# Designing a minibinder against a TetR/AcrR family C-terminal domain

The target was a protein from Eubacteriales containing the C-terminal domain of a TetR/AcrR family transcriptional regulator.

Target sequence: MKAMIAETFFSMARGKSMDKITVTDLVERCKISRQTFYYHFKDIMDVLEWAMEETVGRTLERSLKVGSDQEAMEIFVSMMLENRDFIRHLLHSQHREQIERIIVDGVRSYLWKAYQLRSPRHTISHTDLELMLDFGAYGLSGLMLQVGQQEQVDEKRLADQLCRLLTGRLFTALPGKA

The site was mostly helical, spanning target residues H126 to Q146 and R157 to R169, plus L174 and P175 in a loop. The binder was a 65-residue miniprotein that faced it with two helices and the loop between them.

Starting binder: SARREEKKRKLRRAKRLYPALQREYEESKRSGEDPDFTKLLKNFVNVAKSFIRKLERELAAEAAS

Structure prediction before any mutation:
Amino acid sequence: MKAMIAETFFSMARGKSMDKITVTDLVERCKISRQTFYYHFKDIMDVLEWAMEETVGRTLERSLKVGSDQEAMEIFVSMMLENRDFIRHLLHSQHREQIERIIVDGVRSYLWKAYQLRSPRHTISHTDLELMLDFGAYGLSGLMLQVGQQEQVDEKRLADQLCRLLTGRLFTALPGKA
Amino acid sequence: SARREEKKRKLRRAKRLYPALQREYEESKRSGEDPDFTKLLKNFVNVAKSFIRKLERELAAEAAS
Repeated sequence: MKAMIAETFFSMARGKSMDKITVTDLVERCKISRQTFYYHFKDIMDVLEWAMEETVGRTLERSLKVGSDQEAMEIFVSMMLENRDFIRHLLHSQHREQIERIIVDGVRSYLWKAYQLRSPRHTISHTDLELMLDFGAYGLSGLMLQVGQQEQVDEKRLADQLCRLLTGRLFTALPGKA
Repeated sequence: SARREEKKRKLRRAKRLYPALQREYEESKRSGEDPDFTKLLKNFVNVAKSFIRKLERELAAEAAS
């Protein structure tokens, strides 16, 4: 049910501003009641938040099947590029600030879960980990909007640069222990 | 408060990170060998600067309340 509602919403949002999509319009297109919609979601923005969580989960599942941080970053970069034009379209909404928070929170959630599942040892302090997650979430989210200005993107090279920046170069500048 | 002390720790760490990012950016810019990497570094420098400003504003607001 949630997946069908979300797919219908995104189909409508590709054709017009999401600000013009009402719950009434959405349930009409889905052929469901308003009561059925509100059983699953609080509002339209909750649909977007749910879809981000689903995307994070699928991307993470794919990243767990690869053996290196480089390959995992390539999967993230590929997901980012697949969605960049649609995300830019959504950011024309009057809800831009909330949409930006949903994106940043999603990226942060991905980085946190990836850290938990790919790191065999936890030698970094809690404070440094939280800084890494916040910085990565904002930095990667902001980069999504900039990369879309380039016609050709070398995904493997970009992933390599991001890996070196986030895992190697930046965190050698921080104390290893609290 | 515990939240205020955590923000102070984050701010101190971010202020250590910023000079390292700025140095990487300036070296990349100077070499000119990889303009795309230079743009990436500039993005992260700006994010670090914005993050420091946000934490400073939040800490100042908490001190005033």

Nothing was tested at the bench, so all the structures and binding effects here are computed predictions. Each mutant was compared with the parent, meaning the best design up to that point. Residues numbered up to 65 are the binder's, and those above 100 are the target's.

1. Let's start with K10I+D36E, which was predicted to hurt binding. In the parent, K10 on helix 1 only grazed the target's T127, E130, L131 and D134, and D36 on helix 2 grazed Q150. The mutant could not be placed reliably. Losing a positive charge near two acidic residues may have mattered, but the replacements were not separated.

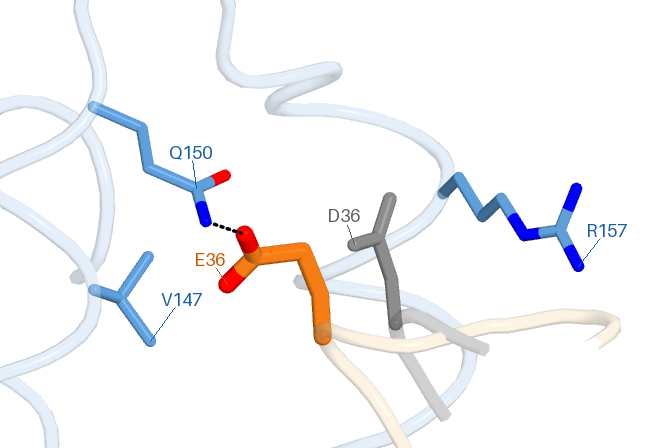
D36E near the target's V147, Q150 and R157, with the old side chain in gray, the new one in orange and target residues in blue. Throughout, dashed lines are the polar contacts of just the one model drawn; the text counts only contacts that most of the models share.

2. For F37M+I52V, the predicted change in binding was negligible. On helix 2, M37 lay against the target's Q161 as F37 had, and position 52 had no steady contact either way. Elsewhere, A20 picked up the target's A173 while N43 let go of Q146. A flexible methionine seemed able to stand in for the ring, but the parent stayed.

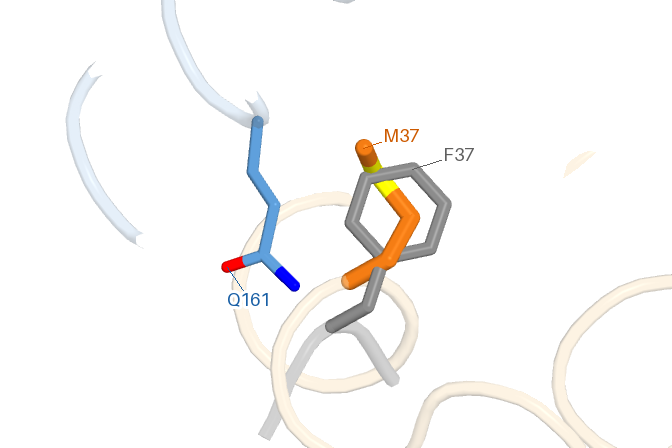
F37M beside the target's Q161.

3. The L21G+E24R mutant underperformed the parent in predicted binding. On helix 1, L21 had rested against the target's F135 and L170, and E24 had formed a salt bridge with R169. No dependable pose emerged. Glycine removes a hydrophobic side chain and tends to loosen helices, while arginine would face a like charge, so either could have been responsible.

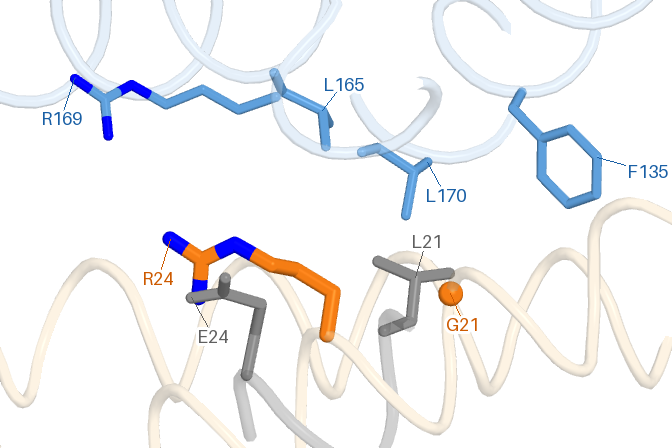
L21G+E24R with the target's F135, L165, R169 and L170.

4. E6Y left predicted affinity about the same. E6, early in helix 1, had no steady partner, whereas tyrosine leaned on the target's T127 and E130 and hydrogen-bonded to E130. Meanwhile, R13 lost touch with L131 and N43 with Q146, which may have offset the gain. The tyrosine was not kept.

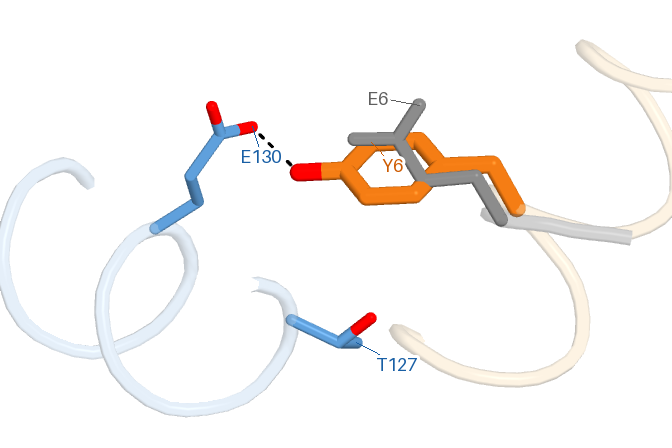
E6Y beside the target's T127 and E130.

5. Next came F51L, which was predicted to help binding. On helix 2, F51 had pressed against the target's D134, while the leucine only brushed Y138, and N43 lost its contact with Q146. These contacts did not explain the gain, though a bulky ring may have been an awkward neighbor for the aspartate. This mutant became the parent.

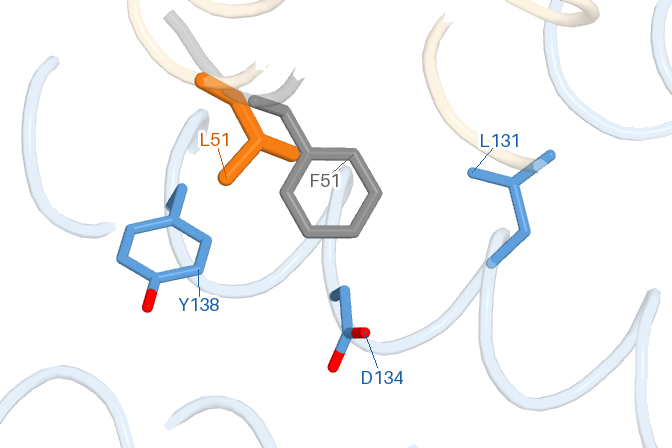
F51L with the target's L131, D134 and Y138.

6. With A48V, predicted binding decreased. A48 on helix 2 had been just within reach of the target's F135, and the valine mutant had no trustworthy pose. Valine is larger, branches close to the backbone and is less comfortable in a helix, so it may have crowded a spot sized for alanine.

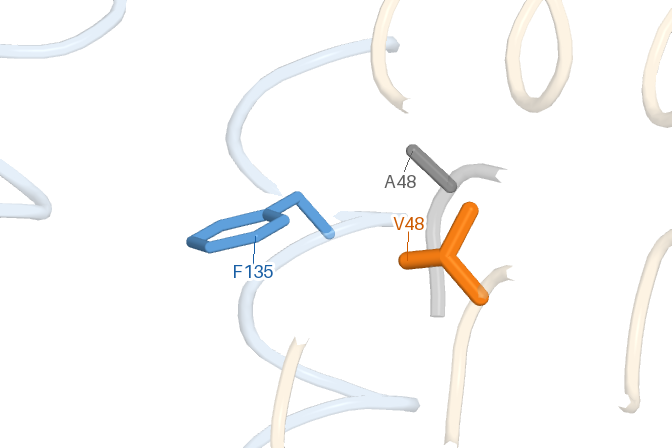
A48V beside the target's F135.

7. The modelled binding of V47E+L51Y fell short of the parent's. V47 had sat against the target's Y138, which L51 touched lightly, and the mutant's position on the target was uncertain. Glutamate put a charge into a hydrophobic contact, and tyrosine brought a large ring back to position 51. Both were plausible costs, and neither was tested alone.

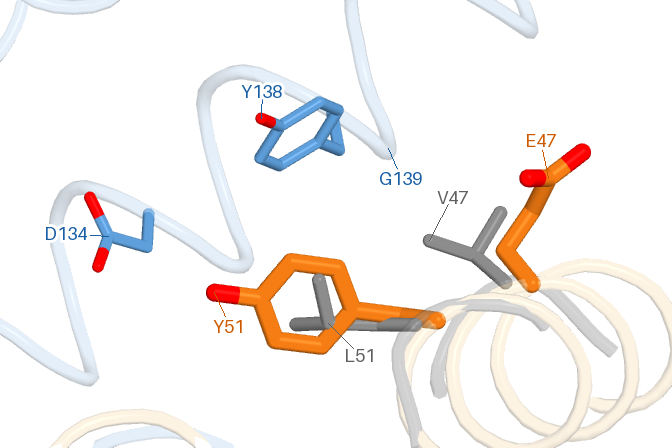
V47E+L51Y laid onto the parent's pose, with the target's D134, Y138 and G139.

8. L17I+F44H severely compromised predicted affinity. L17 on helix 1 had covered the target's L131 and F135, while F44 on helix 2 had nestled among F135, G139, L162, L165 and L166. No reliable complex was predicted. A smaller, polar histidine would be expected to suit that greasy pocket poorly, although isoleucine's different branching could also have contributed.

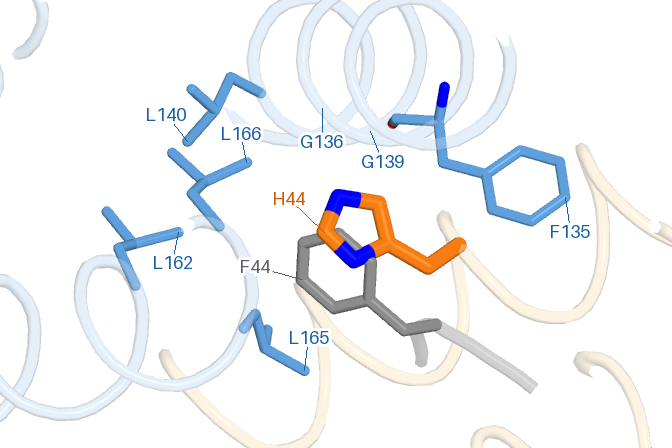
F44H among the target's F135, G136, G139, L140, L162, L165 and L166.

9. Now consider L17A, which was predicted to weaken binding. The mutant had no convincing pose, but a methyl group probably could not span the target's L131 and F135 as leucine had. As a lone replacement, it showed that the side chain at position 17 mattered in its own right.

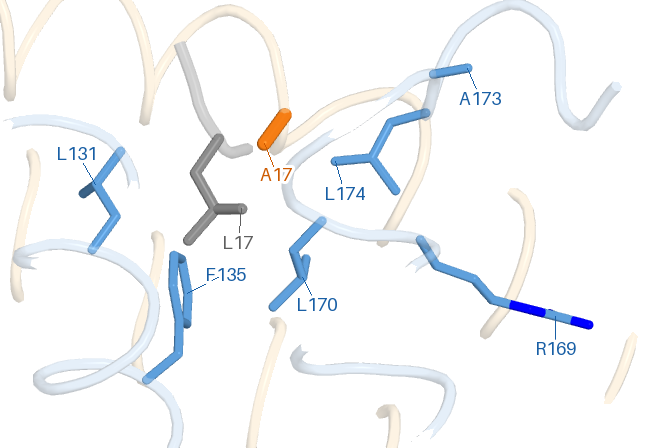
L17A with the target's L131, F135, R169, L170, A173 and L174.

10. For E24K, the computed effect on binding was a decrease. E24 had lain along the target's R169 and paired with its charge, and the lysine mutant could not be positioned with confidence. Attraction had probably become repulsion, a reading that also fit the earlier mutant containing E24R.

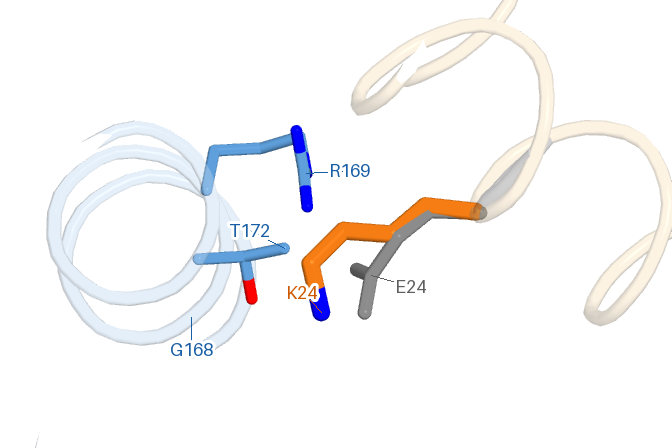
E24K laid onto the parent's pose, with the target's G168, R169 and T172.

11. The N43H mutant far outperformed the parent in predicted binding. N43 on helix 2 had only skimmed the target's G139, L143 and Q146. Histidine settled against these and G142, hydrogen-bonding to Q146 and to the backbone of G139 and L143. The binder's K10 also gained contact with L131. Glycines leave a helix's backbone exposed, which probably suited a flat ring with polar nitrogens. N43H joined F51L in the parent.

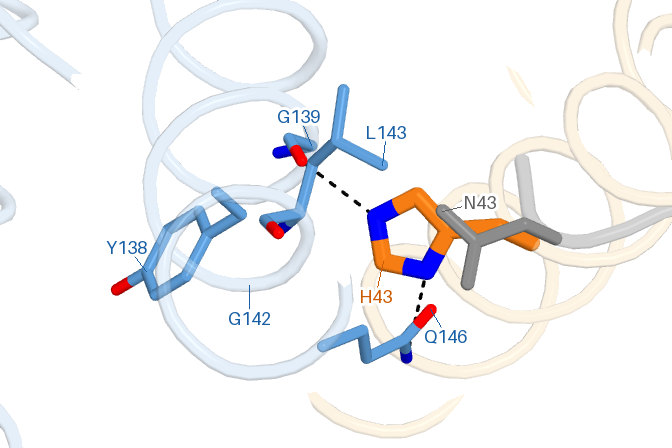
N43H with the target's Y138, G139, G142, L143 and Q146.

12. R13N sharply reduced predicted affinity. R13 on helix 1 had lain against the target's D128 and formed a salt bridge with it, whereas the shorter, neutral asparagine managed only a hydrogen bond. K10 also lost L131, and both F37 and L41 lost L165. Changes that far away suggested that the salt bridge helped seat the whole binder.

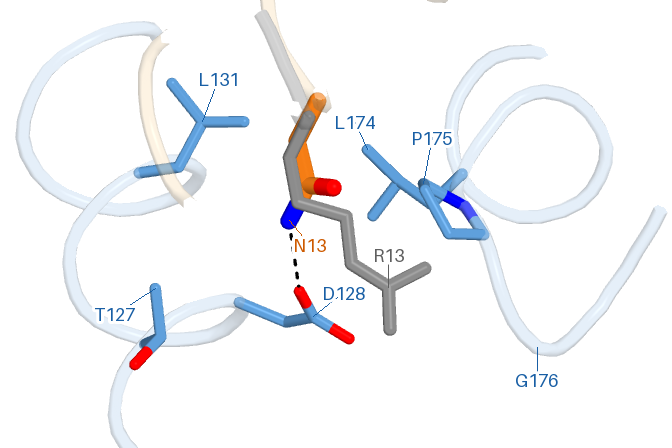
R13N with the target's T127, D128, L131, L174 and P175.

13. Then there was R16E+P19A, which was predicted to improve binding. Neither of these helix 1 positions held a steady target contact before or after. K10 gained the target's T127, and H43 lost its hydrogen bond to the L143 backbone, leaving no clear explanation at the interface. Removing a proline may have steadied the helix, or glutamate may have eased repulsion in a very basic stretch of the binder. Both replacements were carried forward, with their shares of the credit unknown.

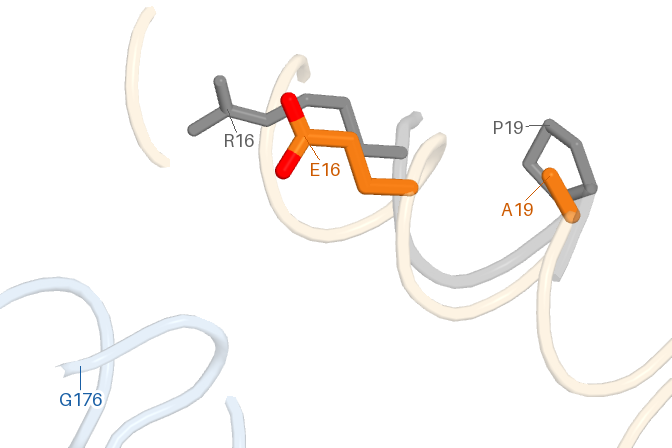
R16E+P19A, with the target's G176.

14. With K10N, predicted binding went down. In this parent, K10 stretched across the target's T127, E130 and L131 and made a salt bridge with D134. Asparagine kept only T127. The position apparently needed lysine's length, its charge or both, consistent with the earlier mutant containing K10I.

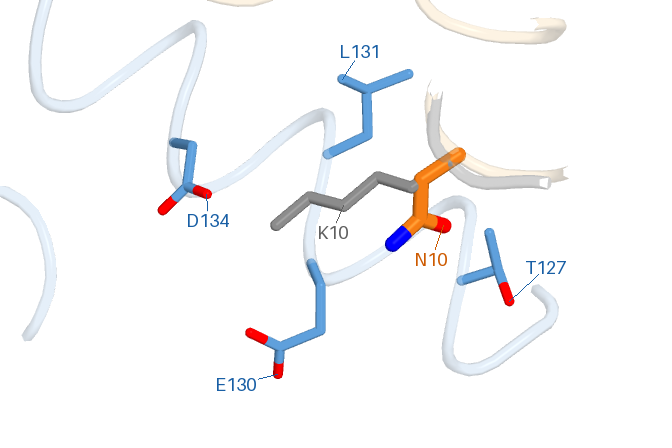
K10N with the target's T127, E130, L131 and D134.

15. The E6F mutant roughly matched the parent in computed binding. E6 had by now acquired a hydrogen bond to the target's H126, which phenylalanine traded for contact with H126, T127 and E130. As with tyrosine, a ring on this polar edge seemed to add little, and E6 stayed.

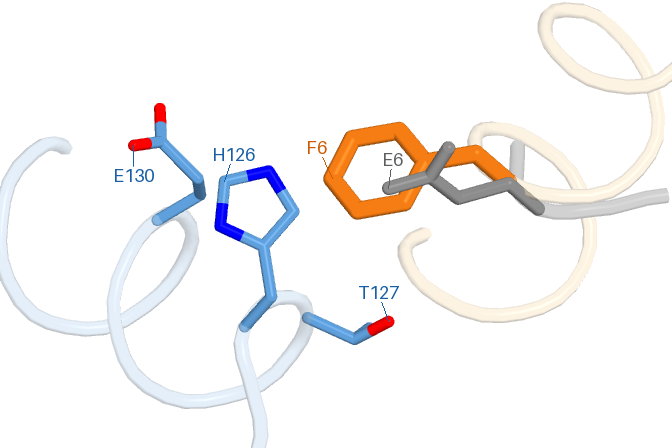
E6F with the target's H126, T127 and E130.

16. L41I spared predicted affinity without improving it. On helix 2, isoleucine met the target's L165 just as leucine had, and the binder's L21 regained contact with L170. Either hydrophobic shape appeared to serve, and the parent was unchanged.

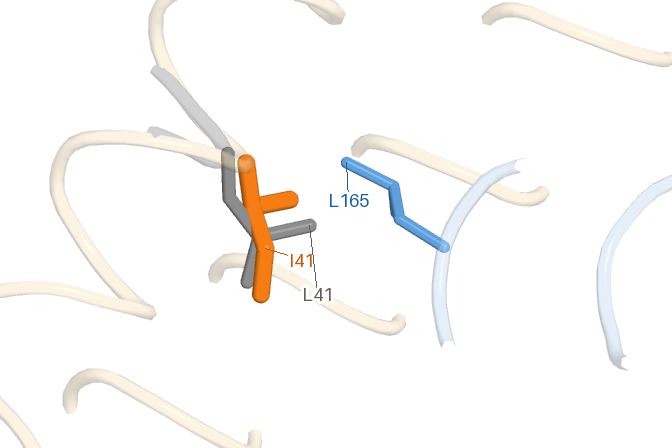
L41I beside the target's L165.

17. Let's look at R9F, which made little predicted difference to binding. Arginine and phenylalanine both rested on the target's T127 from helix 1. Unlike R13, R9 had no salt bridge to lose, which may explain the tolerance. The replacement was not kept.

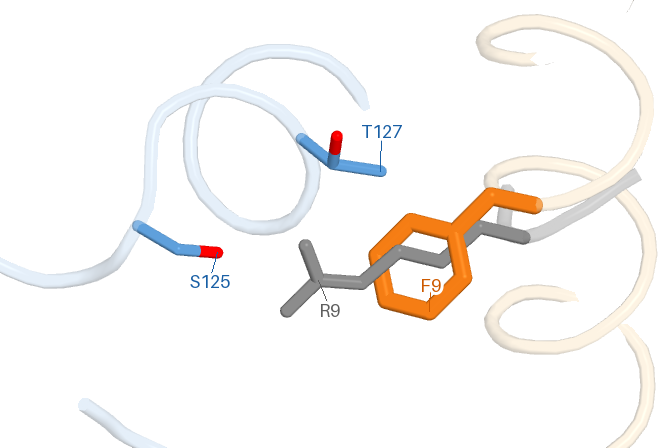
R9F with the target's S125 and T127.

The best design overall was mutant 13, carrying R16E+P19A+N43H+F51L. Its predicted binding was far better than that of the starting binder, and its interface was modelled with confidence.

Final binder: SARREEKKRKLRRAKELYAALQREYEESKRSGEDPDFTKLLKHFVNVAKSLIRKLERELAAEAAS

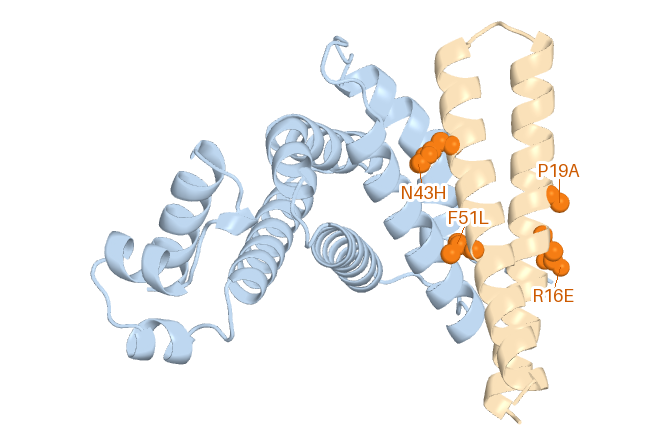
The final complex, with the target in pale blue, the binder in pale orange and side chains that differ from the start as orange spheres.

So what did this target want from a binder? The predictions favored a hydrophobic center built around the target's F135 and the nearby L162, L165 and L166. The binder covered it with L17 and L21 from helix 1 and L40, F44 and V47 from helix 2. Among these, only position 17 was changed alone, and leucine beat alanine. Nearby, the predictions preferred a small alanine at 48, leucine over phenylalanine at 51, and histidine at 43 to lie over the target's G139 and G142 and hydrogen-bond to Q146.

Around that center, they favored matching charges: R13 for the target's D128, K10 for D134 and E24 for R169. D34 and D36 also paired with R157, although neither was tested alone. Positions 6, 9, 37, 41 and 52 tolerated the replacements tried, and the gain from R16E+P19A suggested that residues outside the interface deserved attention too.

The predictions argued against shortening and neutralizing the basic side chains at 10 and 13, putting a positive charge at 24, shrinking 17 or enlarging 48. On evidence from paired replacements only, they also discouraged glycine at 21 and polar or charged side chains at 44 and 47.